A tryptophan sits on a helix of DinB, a damage-inducible protein from Deinococcus, in a site it shares with several histidines, a few strands and a proline-bearing loop. That site is the target of a 65-residue, three-helix minibinder.

Target sequence: MTIATETRTQPLSELLFSDLDQEFATTRKFLELIPMEQADFKPHEKSFSLLHLANHLAGFPTWGLETLKLDVIDFQEQGEPPKPLTTREELLELFDRSLAEFKETLKQSSDEHLNFVWTMKSGDQVFLHHPRWQVLRTGIISHMVHHRAQLGVYLRLLGVPVPQSYGPTADHP

Starting binder: MSFSYALAMFFLELLAHGGGSEEMVKAVREFLRKKGIDADELSDEDAMKKAAEVIEEEMKERRKQ

Nothing here is measured in a lab: both the structures and the outcomes are computed. Each round mutates the running best, initially the starting binder.

Problem: What do S2Y, F31Y, I55F and E58P do in round 1?

Solution: The variant comes out far behind in the prediction, with no reliable placement. Binder F31 and I55 originally rest against target F127. Enlarging them may crowd that patch, and proline may disrupt helix 3.

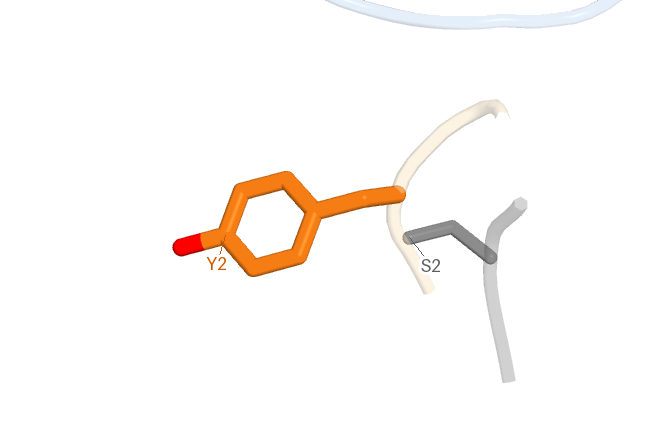
S2Y is overlaid on the earlier pose, old side chain gray and new orange, with no target residue (blue in the close-ups) near enough to draw. Only one of the repeated predictions is pictured each time, with dashes for its possible hydrogen bonds; some don't hold up in repeat predictions, and the text doesn't count them.

Problem: How do A27G, F31L and R62K fare in round 2?

Solution: Predicted affinity decreases. Both smaller helix 2 residues withdraw from target F127, while lysine loses the arginine's hydrogen bond to the backbone of target Q76. Either loss could matter.

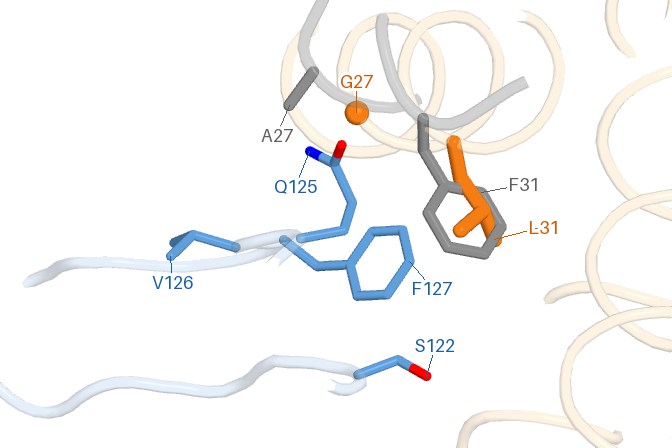
F31L and A27G appear beside target S122, Q125, V126 and F127.

Problem: What follows from F10S, E13M and F31H in round 3?

Solution: The calculation disfavors them. Binder F10 fills a pocket that includes target H56, F60, W63 and I140, whereas serine keeps only W63. Methionine adds packing against target H52 and H56, and histidine retains the contacts of binder F31.

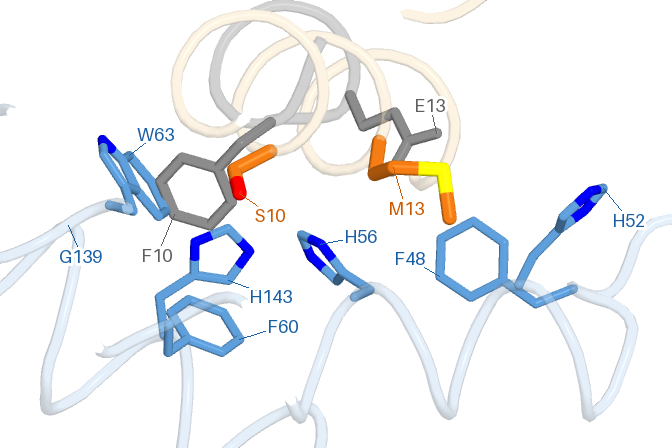
F10S and E13M are shown with target F48, H52, H56 and W63.

Problem: Where do Y5D, A27W and E30S take round 4?

Solution: They fall far behind, and the model cannot settle the complex. Binder Y5 originally lies along the target's Q78–P81 loop. Aspartate removes that ring and may repel target E80, though the helix 2 mutations could also contribute.

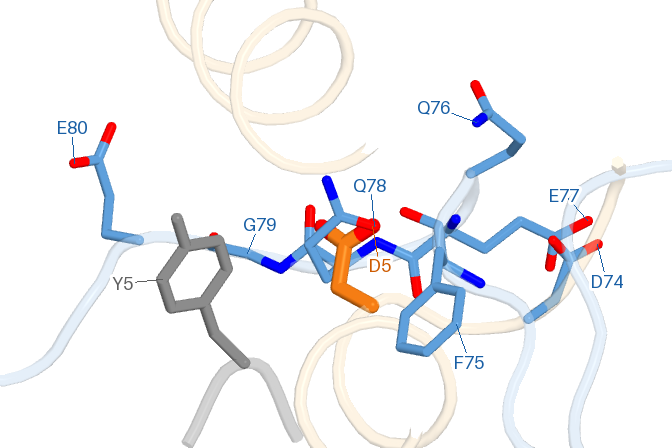
Y5D is overlaid on the earlier pose near target D74 through E80.

Problem: What happens with L7F, I55P, R62F and R63K in round 5?

Solution: Predicted affinity drops sharply, leaving no trustworthy pose. Proline replaces an isoleucine that touches target F75 and F127, and its inability to donate a backbone hydrogen bond may destabilize helix 3.

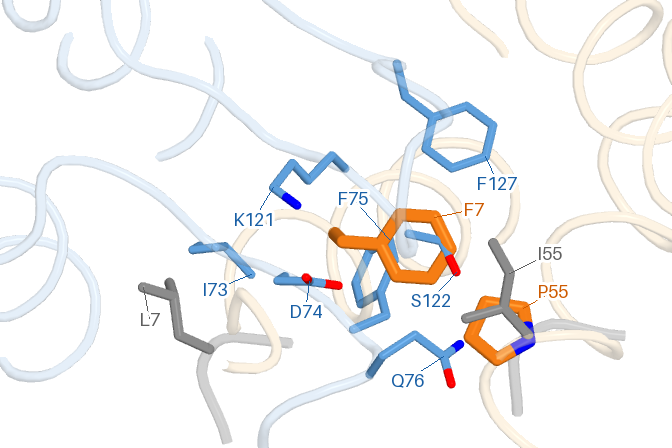
L7F and I55P are overlaid on the earlier pose near target I73, F75 and F127.

Problem: How does round 6 go with F3Y, L7F and F31W?

Solution: The calculation strongly disfavors it. The binder shifts, and position 7 leaves target W63, E66 and I73 for F75 and Q78. Binder Y3 occupies the target's G79–P82 loop as binder Y5 loses contacts there, suggesting that the tyrosines compete.

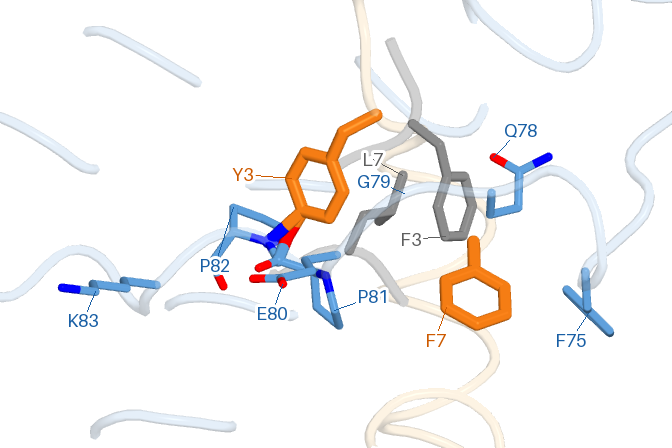
F3Y and L7F appear near target F75 and Q78 through K83, with the old binder overlaid on the new pose.

Problem: What comes of L14I, A27L and M59P in round 7?

Solution: The design lands far behind in the prediction. Its pose shifts, with binder position 14 losing target H143 and position 59 losing target F75 and Q78. Again, proline may distort helix 3.

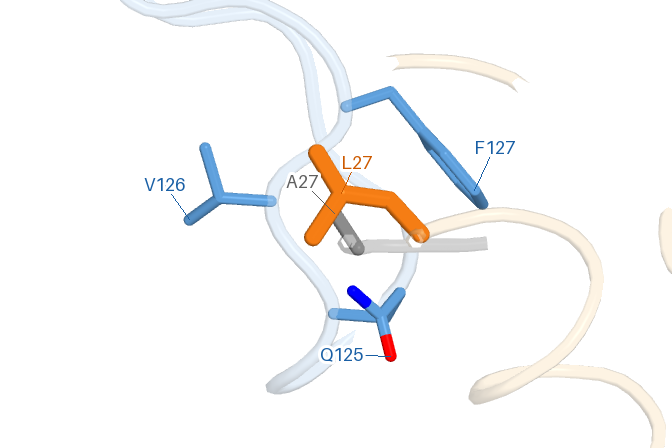
A27L is shown beside target Q125, V126 and F127.

Problem: What about L7Y, A8G, E30D and K34F in round 8?

Solution: Predicted affinity decreases steeply, and no dependable arrangement emerges. The mutations remove the alanine methyl that meets target F75 and the lysine that hydrogen-bonds to target Q125, but the cause remains uncertain.

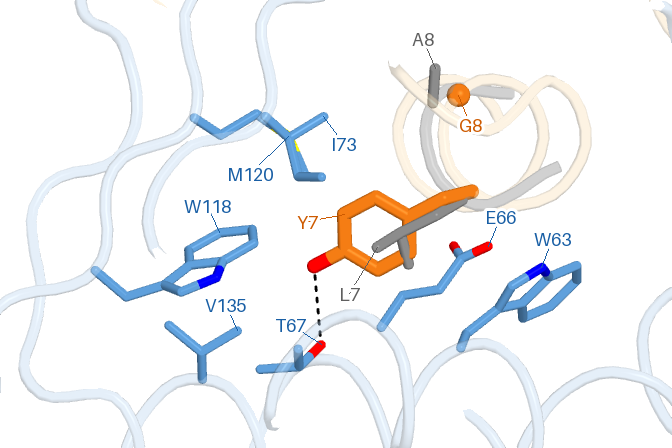
L7Y and A8G appear with target W63, E66, I73 and W118.

Problem: How do M1S, F3A, F10G and V28G affect round 9?

Solution: They come out ahead in the prediction and become the running best. Binder A3 settles against target E66, where F3 had no stable partner. The glycines surrender packing in the target's W63 pocket and on its F127, while binder S2, L15 and I55 gain contacts. Smaller side chains may let the binder reseat, though no mutation is tested alone.

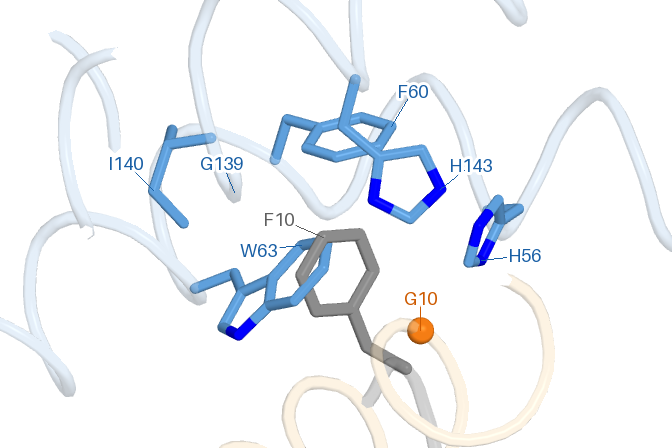
F10G is shown among target H56, F60, W63, I140 and H143.

Problem: What do Y5K, E23N and A27S bring to round 10?

Solution: They are heavily disfavored by the calculation. Lysine merely grazes the loop where tyrosine held target Q78 and P81, and asparagine loses the hydrogen bond to target H130. Serine's new bond to the backbone of target V126 apparently cannot compensate.

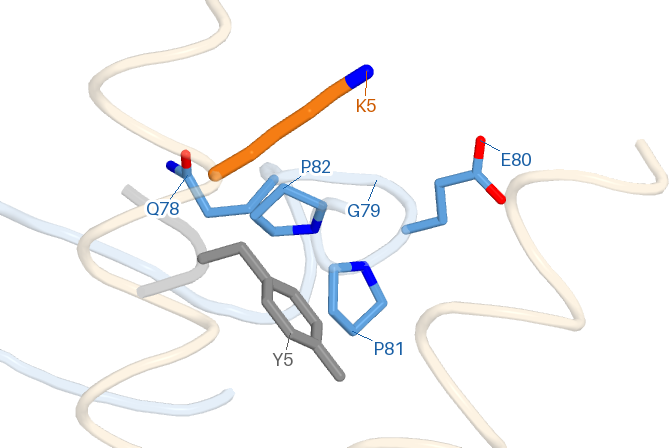
Y5K appears along target Q78 through P82.

Problem: How does round 11 turn out with L7D, A27G, G28N and R63K?

Solution: It trails far behind in the prediction. Binder L7 nestles among target W63, E66, I73 and W118. Aspartate gives up the hydrophobic contacts and puts a negative charge beside target E66, a likely source of repulsion.

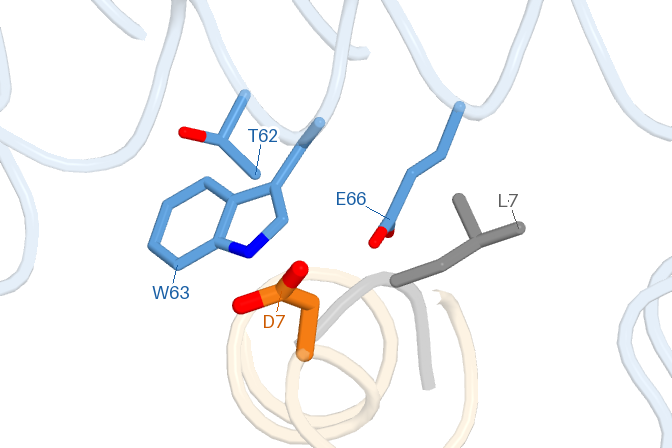
L7D appears near target T62, W63 and E66, with the old binder overlaid on the new pose.

Problem: What results from L7F, L14D and G19E in round 12?

Solution: Predicted affinity increases, and all three mutations join the running best. Binder F7 keeps leucine's partners and also reaches target M120 and I140. Two previously idle positions gain hydrogen bonds: D14 in helix 1 to target H56, H143 and H147, and E19 in the following loop to target H146 and Q150. Carboxylates are good acceptors for such donors.

The credit is shared. L7F also appears in rounds 5 and 6, so its value may depend on its neighbors, perhaps on room left by binder G10.

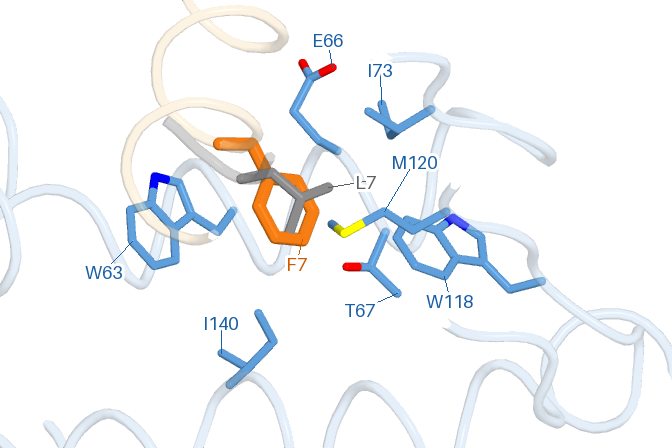
L7F is shown among target W63, E66, I73, W118, M120 and I140.

Problem: Where do S2P, F31W and I55L leave round 13?

Solution: The calculation puts it far behind. Tryptophan keeps phenylalanine's partners, but leucine loses target S122 and F127, and binder K34 loses its bond to the backbone of target D124. A poorer fit along these strands may outweigh a new salt bridge from binder R63 to target E80.

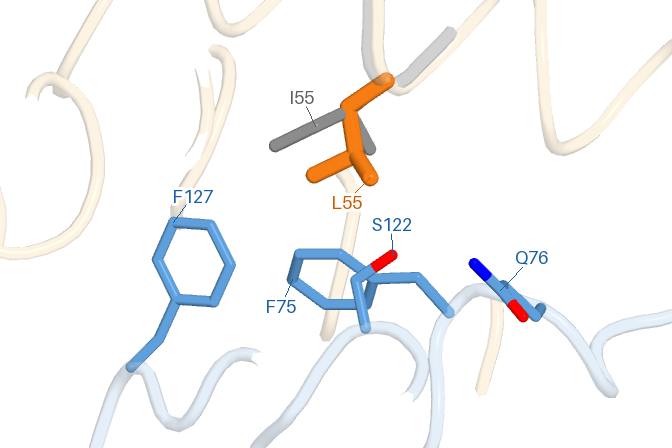
I55L appears beside target F75, Q76, S122 and F127.

Problem: What is the effect of F7H, F11K, E23Y and E30L in round 14?

Solution: Predicted affinity plunges, with no credible binding mode. Binder F7 and F11 normally cover hydrophobic target residues including I73, F75 and M120, where burying polar or charged replacements is probably costly. The glutamates that bond to target H130 and Q125 also disappear.

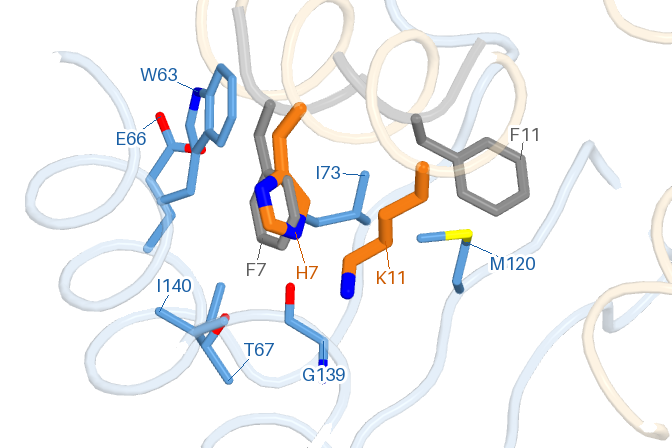
F7H and F11K are shown with target W63, I73, M120 and I140.

Problem: How do S2P, G10A, I55L and R63A perform in round 15?

Solution: They come out behind in the prediction. Binder A10 adds packing on target W63, but L55 loses target S122, and A63 cannot reach target E80 and P81 as arginine does. The helix 3 losses may dominate.

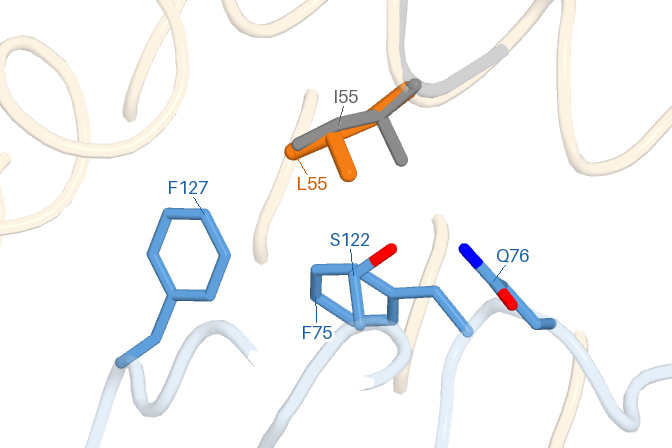
I55L is drawn with target F75, Q76, S122 and F127.

Problem: What do A6F, G10S and E13V change in round 16?

Solution: The calculation disfavors the set. Binder F6 and S10 both gain packing on target W63, and serine bonds to target H56 as position 13 loses that bond. Binder L12 also leaves target F75, but these mixed changes do not clearly explain the result.

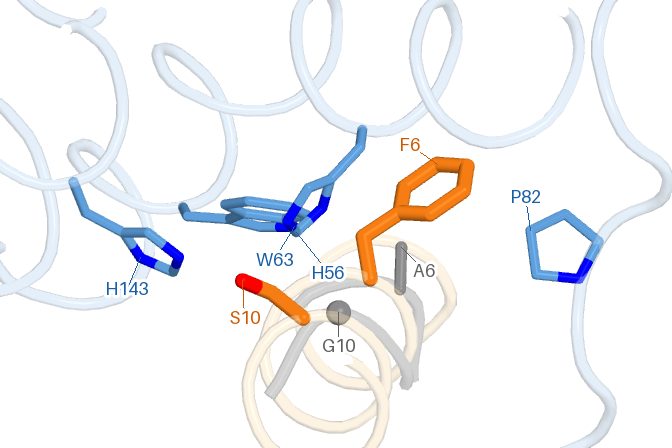
A6F and G10S appear near target H56, W63, P82 and H143.

Problem: What happens with E19Q, G28I and K34T in round 17?

Solution: Predicted affinity decreases greatly. Neutral glutamine keeps the hydrogen bond to target H146 but loses Q150, while the short threonine loses lysine's bonds to target D124 and Q125. Isoleucine's added packing on target F127 seems insufficient to offset this.

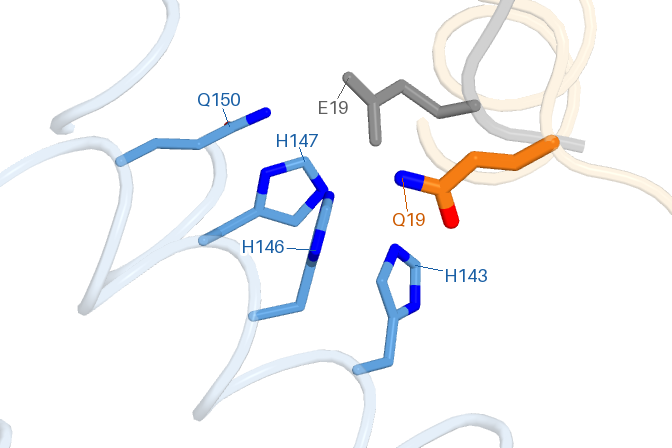
E19Q is shown beside target H143, H146, H147 and Q150.

The best design overall comes from round 12 and carries M1S, F3A, L7F, F10G, L14D, G19E and V28G.

Final binder: SSASYAFAMGFLEDLAHGEGSEEMVKAGREFLRKKGIDADELSDEDAMKKAAEVIEEEMKERRKQ

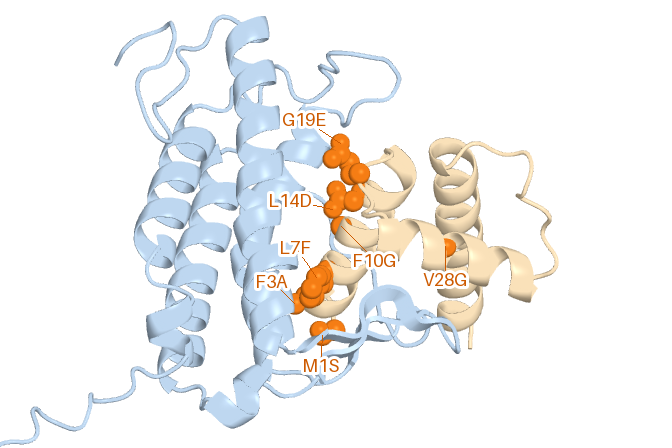
The final complex shows the target in pale blue and the binder in pale orange, with side chains that differ from the start as orange spheres.

For this target, the predictions favor a hydrophobic face on helix 1 with acidic residues beside it. Binder F7 fits near target W63 and W118, F11 covers target F75 and M120, and Y5 follows the target's Q78–P82 loop. Binder E13, D14 and E19 offer carboxylates to the target's histidines. Small residues at binder positions 3, 10 and 28 are favored as a group.

Along the target's strands, the preferred design surrounds target F127 with nonpolar binder A27, F31 and I55, while binder E23, E30 and K34 supply hydrogen bonds. Since mutations always come in sets, individual preferences remain inferences. With that caveat, the predictions argue against proline in helix 3, charged replacements for binder Y5, polar residues at binder positions 7 and 11, and giving up binder K34.